Q: A tryptophan in a surface loop marks this site on a probable molybdenum cofactor guanylyltransferase from Bacteroidota.

The target sequence is: MNDLGWTGVVLAGGRSSRMGRDKALIEHGGGTLITNAVERLRPHVDELLIIGDPYRYAHVGPLVIADDRAGLGPLGGIVTALRYAWNDRLIVLACDMPDVPGRLIELLKRLHDTDHDAVVPQCDGHLQPLVAMYHRRCRKVFEERLWAERLKLSDAIEAVHTRYVQVCPGEEGWPEGTFRNLNTPEDL

The starting minibinder, of 94 residues, is: MIKMNKKELKEKVKAQGDPKEINKKMMKEKITRRISSDGSKVTLTKPPDVSDEFALQVLLMMLYRALEDDDVENIEITIDPGKNKLVAKIKVKN

Structure prediction before any mutation:
């Protein structure tokens, strides 16, 4: 019925600076971090979700889903997205990575198959779980780990059938800043 | 108040139309969702210019997907006219 579509997920949760400013609403590149992330995903997906505070992001456009367990980090946000996305196949993007190219999104979609529950970029063992593909099949495993407060996302990824894909910034045509975080100021 | 079991939820979702068309309209509307920590309560909040009927379609579609693998005993939905909120309370079998 809806088994061949893609859901784009912008993760906008997480700690703001202690200055009280919402990092997702910082202006960057002609928009905000969150609006730019949404627009980066839009051409690649059939549904868009924002995981974050509805009071802050209702104006952005896509459906905003709050995770009542937001203090449990990005695993909680991913579990919420897996449970409530209309489609089985998700592309997850943290909004603080403004330079992720569309080619990477399309690579993640292309590498999905029935033998793998996730597709996660890596370079020299360093994973990028917040720029990754997750299939709905991850939900129960990730949810059980969330309930046990086993929150390390790399461990959750190892607990499912994951395809790791080599993406090294500055190599093979990948921009130097592919996975650059805007963690300024200093207070993550 | 609207009460239904999981079979009735499936039947209503199938009857309400093409999920891709509902999805397209949903992407244009500013509907938000809050989920209790145990997953037993889902609150959907909508702008005043979004009809309760469309917000219910969105809620039912999402509940059907979210509860697909759960042993659901009962779903109770309250639509609070004028407050732009729909609240679903979900009871799963012990």
């Amino acid at each position: 019925m809806n088994d061949l579509g893609w859901t784009g997920v912008v993760l906008a949760g997480g700690r703001s600076s202690r200055m009280g400013r919402d990092k997702a609403l910082i202006e960057h590149g002609g928009g905000t971090l969150i609006t730019n992330a949404v627009e980066r995903l839009r051409p690649h997906v059939d549904e868009l979700l924002i995981i974050g505070d509805p009071y802050r992001y209702a104006h952005v456009g896509p459906l905003v889903i709050a995770d009542d367990r937001a203090g449990l980090g990005p695993l909680g946000g991913i579990v919420t997205a897996l449970r409530y996305a209309w489609n089985d196949r998700l592309i997850v993007l943290a909004c603080d990575m403004p330079d992720v190219p569309g080619r990477l999104i399309e690579l993640l979609k292309r590498l999905h198959d029935t033998d793998h529950d996730a597709v996660v970029p890596q370079c020299d063992g360093h994973l990028q779980p917040l720029v990754a593909m997750y299939h709905r099949r991850c939900r129960k495993v990730f949810e059980e780990r969330l309930w046990a407060e086993r929150l390390k996302l790399s461990d959750a990824i190892e607990a499912v059938h994951t395809r790791y894909v080599q993406v090294c910034p500055g190599e093979e045509g990948w921009p130097e800043g592919t996975f650059r975080n805007l963690n300024t100021p200093e207070d993550l | 108040m609207i009460k239904m079991n999981k079979k009735e939820l499936k039947e209503k979702v199938k009857a309400q139309g093409d999920p891709k068309e509902i999805n397209k309209k949903m992407m244009k509307e500013k509907i938000t969702r809050r989920i209790s920590s145990d997953g037993s309560k889902v609150t959907l909040t909508k702008p005043p210019d979004v009809s309760d009927e469309f917000a219910l379609q969105v809620l039912l579609m999402m509940l059907y997907r979210a509860l697909e693998d759960d042993d659901v005993e009962n779903i109770e939905i309250t639509i609070d006219p004028g407050k732009n909120k729909l609240v679903a309370k979900i009871k799963v079998k012990n």

How do they meet?

A: All structures and binding effects here are computed, not measured, and may be mistaken. That tryptophan, target Trp86, touches binder Asn23, Met61 and Arg65. The binder's second strand runs beside target Val64 and Ile65, while binder Asp69 and Asp70 pair with target arginines.

Q: What does the substitution Ser37Gln do in a binder loop?

A: It is predicted to be neutral. Serine grazes target Asp68 and Arg69, while glutamine only brushes target Tyr55. The starting design remains the parent sequence, on which the next trial builds.

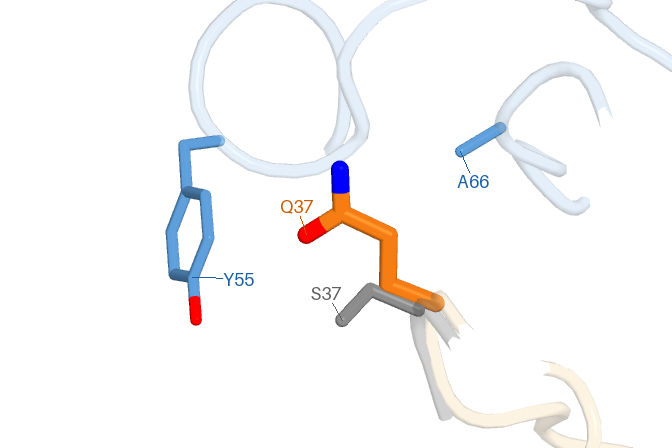
Ser37Gln near target Tyr55 and Ala66, with the old binder overlaid on the new pose, the old side chain gray, the new orange and target residues blue. Here and below, any dashes link polar atoms that lie close in one sampled model; the text counts only contacts that most of the models share.

Q: And Asp69Ala, in another loop?

A: Predicted binding is unchanged, so the parent sequence stays. Alanine gives up a salt bridge to target Arg139, which suggests that this pairing contributes little.

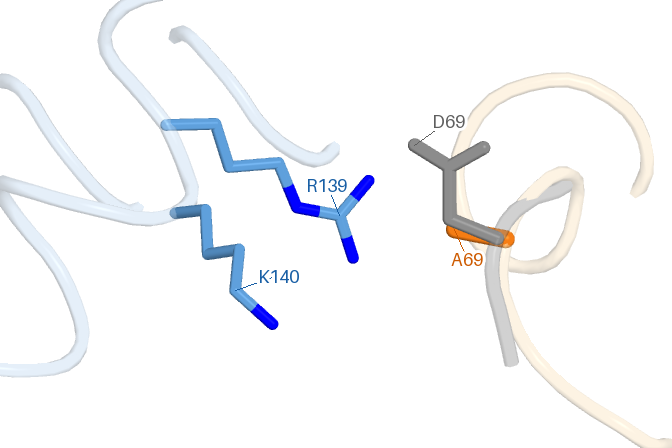
Asp69Ala beside target Arg139 and Lys140.

Q: What about Ile35Arg in the second strand, with Met62Leu in the third helix?

A: Together they are predicted to improve binding greatly, and both are kept. Isoleucine lay against target Ile65 and Tyr84; arginine forms a salt bridge with target Asp68 and a hydrogen bond with Tyr84, despite nearby Arg83. Leucine rests on target Leu63 and Tyr84, where methionine only grazed Tyr84. Either polar pairing or snugger hydrophobic packing could be responsible.

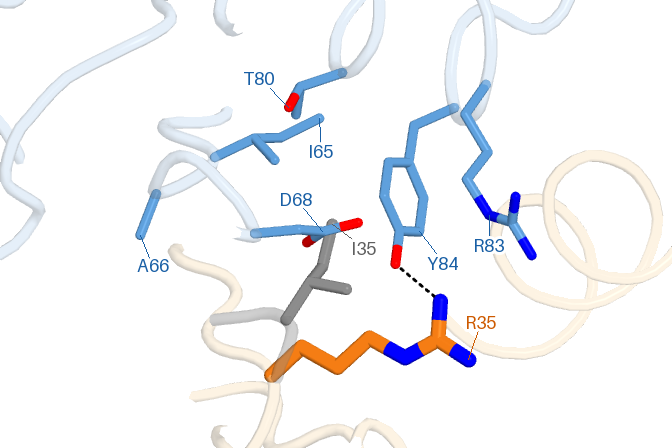
Ile35Arg among target Ile65, Asp68, Arg83 and Tyr84.

Q: How do Val13Phe in the first helix and Lys30Asn in a loop fare?

A: This variant is predicted to bind far worse and is dropped. Val13 touched target Trp86, while Lys30 lay along target Ala58 and His59 and shared a backbone hydrogen bond with Gly61. No reliable bound arrangement emerges, and neither substitution can be singled out.

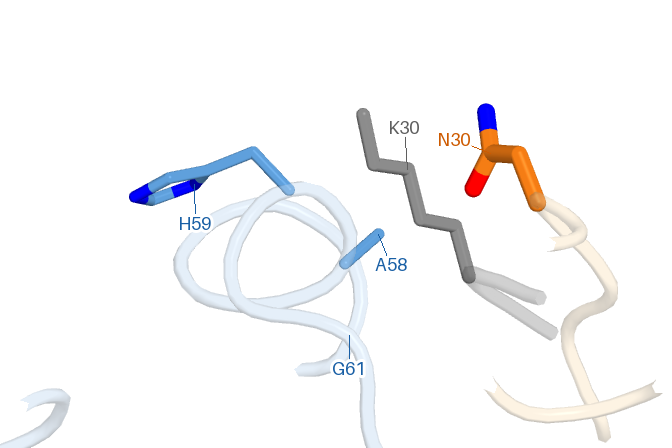
Lys30Asn near target Ala58, His59 and Gly61.

Q: And Glu29Ala, in that same loop?

A: It is predicted to impair binding, so glutamate stays. The binder shifts, and this residue's backbone hydrogen bond moves from target Gly61 to Val64. Binder Lys30 and Ile31 gain contacts, but Met26 leaves target Leu63 and Met27 leaves target Asp46 and Glu47, which may explain the cost.

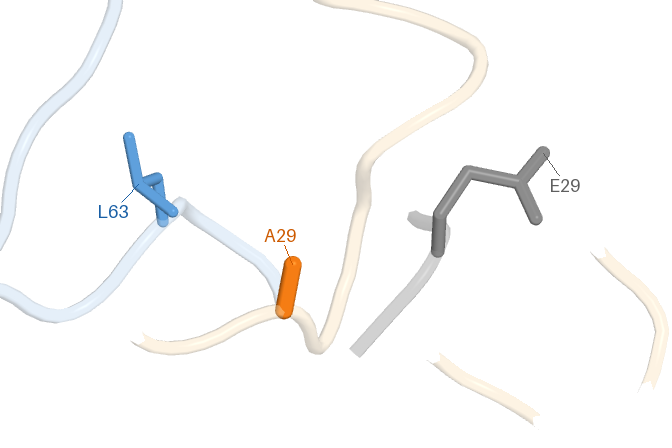
Glu29Ala near target Leu63, with the old binder overlaid on the new pose.

Q: What does Lys28Glu do in the second helix?

A: It is predicted to be beneficial and joins the parent sequence. Lysine hardly reached target Arg42 and Gly61; glutamate forms a salt bridge with Arg42, and binder Arg34 gains a hydrogen bond to target Tyr55. Removing a positive charge near Arg42 may matter as much as the new pairing.

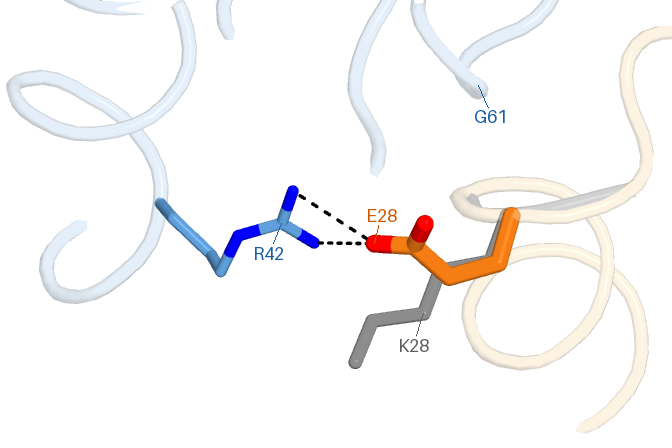
Lys28Glu beside target Arg42 and Gly61.

Q: What happens with Arg65Phe in the third helix?

A: It is predicted to be strongly deleterious and is discarded. Arginine lay against target Trp86, hydrogen-bonded to the backbone of Ala85 and Trp86, and paired with Asp88. Phenylalanine cannot supply those polar interactions, a plausible reason why the variant has no dependable placement.

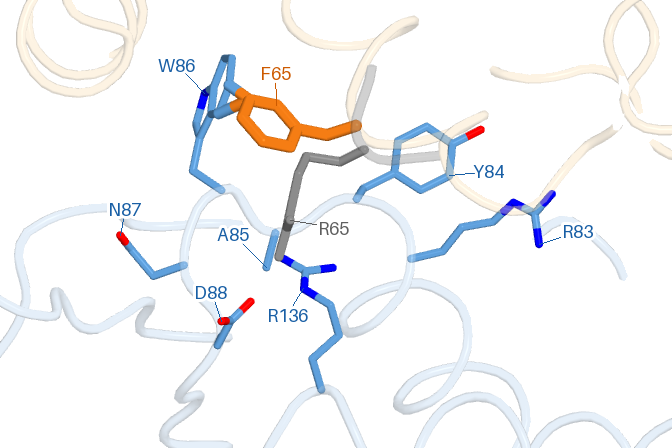
Arg65Phe among target Ala85, Trp86, Asp88 and Arg136.

Q: And Glu28Trp with Arg34Thr in the second strand?

A: The pair is predicted to impair binding severely, so neither is kept. Glu28 paired with target Arg42, and Arg34 contacted target Tyr55. The variant cannot be placed with confidence, leaving the cause unresolved.

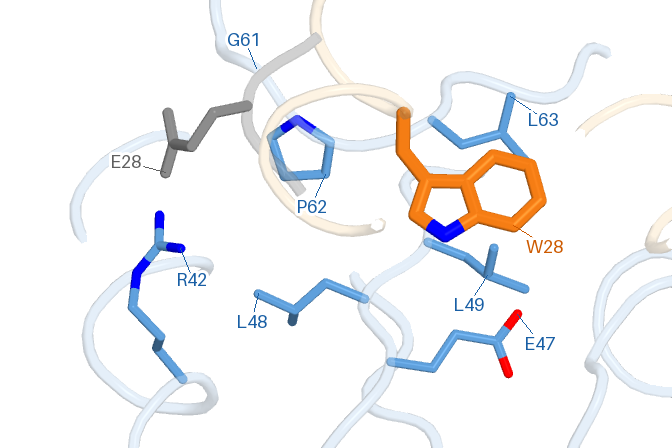
Glu28Trp, overlaid on the earlier design's pose, near target Arg42, Glu47 and Leu63.

Q: What about Arg33Val, also in that strand?

A: This design is predicted to bind better and becomes the parent sequence. Arginine reached target Asp68 and Tyr84. Valine sits on target Leu63 and Ile65 and retains the backbone bonds to Val64 and Ala66; its branched, nonpolar side chain probably suits this strand pairing. Binder Arg34 also leaves target Tyr55 to pair with Asp53 and Asp68, while binder Arg35 loses its Asp68 bridge.

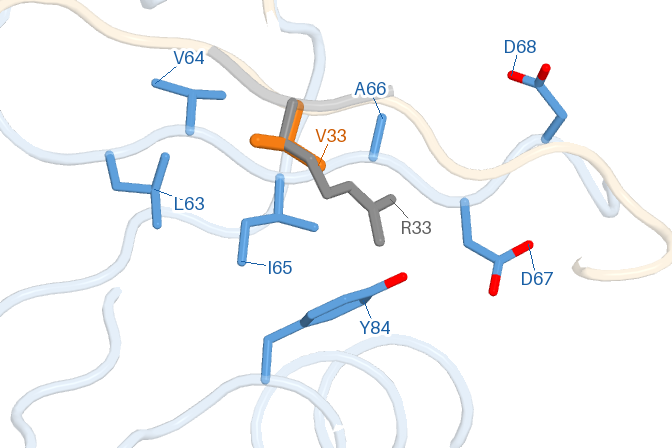
Arg33Val beside target Leu63, Val64, Ile65 and Asp68.

Q: How does the Arg35His trial turn out?

A: It is predicted to be neutral, and arginine stays. Histidine preserves backbone bonds to target Ala66 and Asp68, and trades a salt bridge with Asp67 for hydrogen bonds to Asp67, Thr80 and Tyr84, apparently an even exchange.

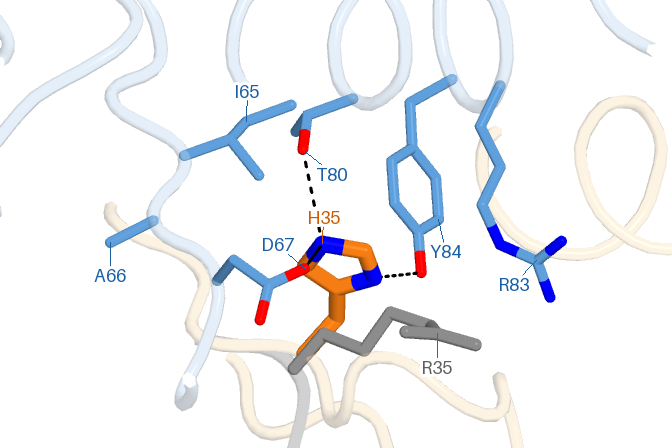
Arg35His among target Asp67, Thr80 and Tyr84.

Q: And Thr32Ile with Arg35Glu, along the same strand?

A: Predicted binding is about the same, so neither is adopted. Isoleucine keeps threonine's contacts with target Pro54 and Ala58, though not Val64. Glutamate pairs with target Arg69 and Arg83 in place of Asp67, so this mixed patch seems to accept either charge.

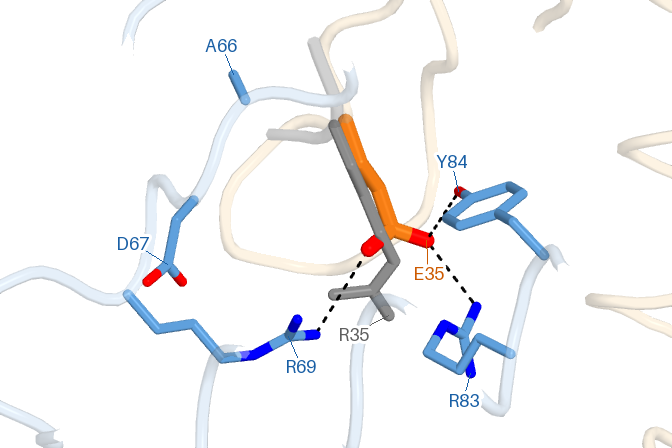
Arg35Glu among target Asp67, Arg69, Arg83 and Tyr84.

Q: What follows from Val13Ile with Arg34Ser?

A: The combination is predicted to be neutral and is set aside. Isoleucine touches target Trp86 more lightly than valine, and serine loses the bridges to target Asp53 and Asp68, suggesting that they are dispensable.

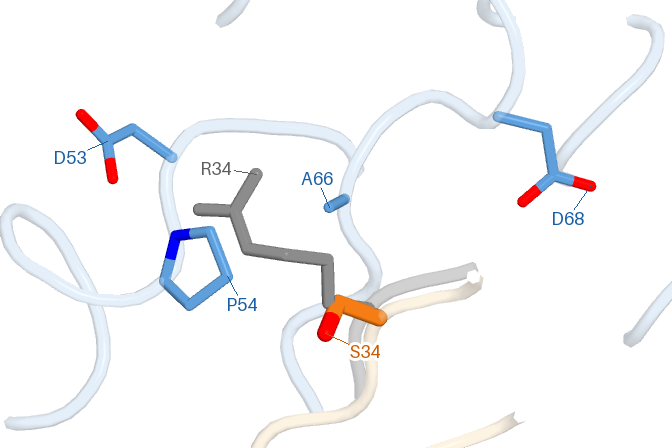
Arg34Ser near target Asp53, Pro54, Ala66 and Asp68.

Q: What about Glu28Ser?

A: No real change in binding is predicted, and glutamate remains. Serine loses the bridge to target Arg42 and merely grazes Gly61. This supports the inference that removing lysine was what helped earlier.

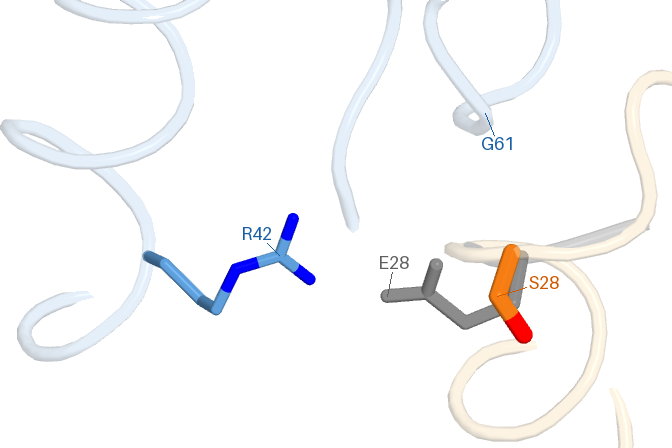
Glu28Ser beside target Arg42 and Gly61.

Q: And Arg34His?

A: It is predicted to bind about as well, leaving the parent sequence unchanged. Histidine replaces the salt bridges with a hydrogen bond to target Asp68 and contact with Ala66, again implying that charge is optional here.

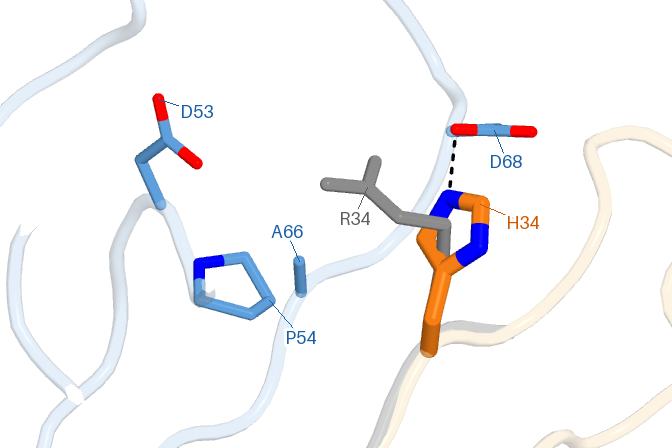
Arg34His near target Asp53, Ala66 and Asp68.

Q: What does Glu68Ser do in the loop after the binder's third helix?

A: This substitution is predicted to be neutral and is not retained. A salt bridge to target Arg136 becomes a hydrogen bond, which may suffice.

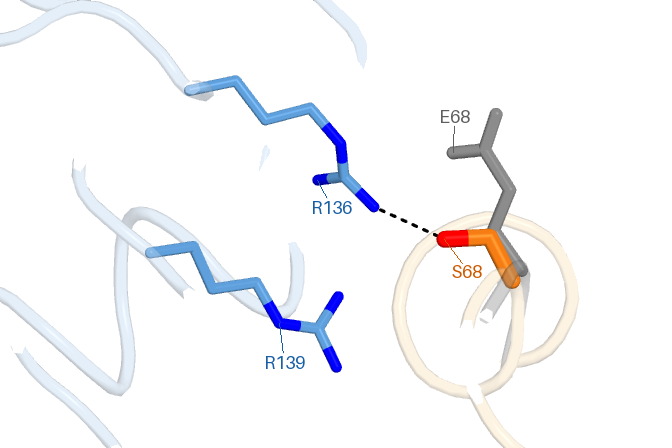
Glu68Ser beside target Arg136 and Arg139.

Q: How about Lys20Tyr and Glu28Tyr, both in the second helix?

A: They are predicted to leave binding much as it is, and neither is kept. Lys20 had no lasting contact, whereas Tyr20 meets target Asp46. Tyr28 lies against target Arg42 and hydrogen-bonds to it, replacing the salt bridge.

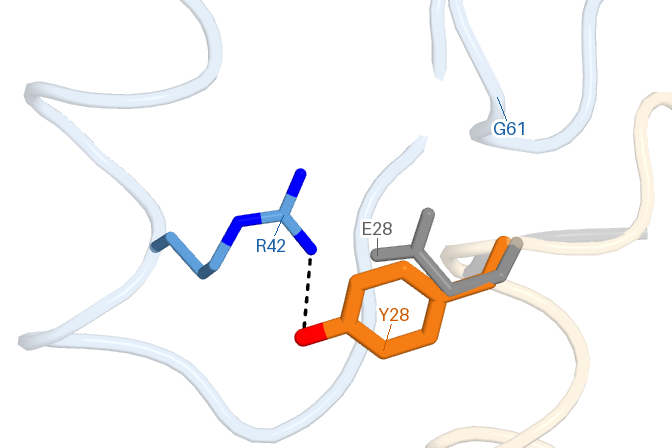
Glu28Tyr beside target Arg42 and Gly61.

Q: And Lys20Tyr with Glu68Lys?

A: The predicted effect is neutral, so the parent sequence stands. Tyrosine again meets target Asp46, while lysine loses the bridge to target Arg136. Both effects may be small, or they may cancel.

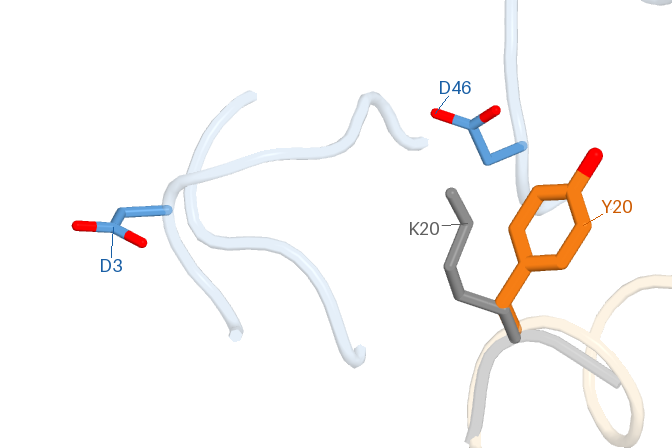
Lys20Tyr near target Asp3 and Asp46.

Q: Which design ranks best overall?

A: The one carrying Lys28Glu, Arg33Val, Ile35Arg and Met62Leu. It is predicted to bind far better than the start, with a confidently modelled interface.

Its sequence is: MIKMNKKELKEKVKAQGDPKEINKKMMEEKITVRRSSDGSKVTLTKPPDVSDEFALQVLLMLLYRALEDDDVENIEITIDPGKNKLVAKIKVKN

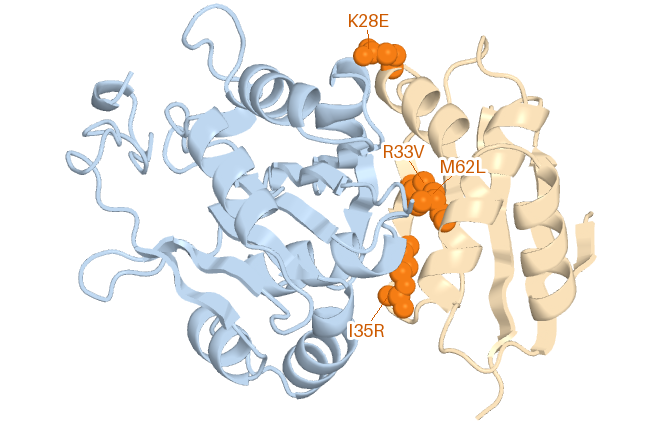
The whole final complex, with the target pale blue, the binder pale orange and side chains that differ from the start as orange spheres.

Q: What does this target want from a binder?

A: The predictions favor a binder loop and strand, positions 29 to 35, whose backbone pairs with target Gly61, Val64, Ala66 and Asp68. They favor nonpolar side chains over target Leu63, Ile65 and Tyr84: binder Val33 and possibly Leu62, whose effect is not separated from that of Arg35. Around target Trp86, they favor binder Arg65, which combines packing, hydrogen bonds and a salt bridge.

On the binder, position 35 accepts arginine, histidine or glutamate, and position 28 accepts glutamate, serine or tyrosine. The salt bridges from binder positions 34, 68 and 69 appear optional. The predictions argue against Lys28, Ala29 and Phe65 in the binder, and against the combinations Phe13 with Asn30 and Trp28 with Thr34.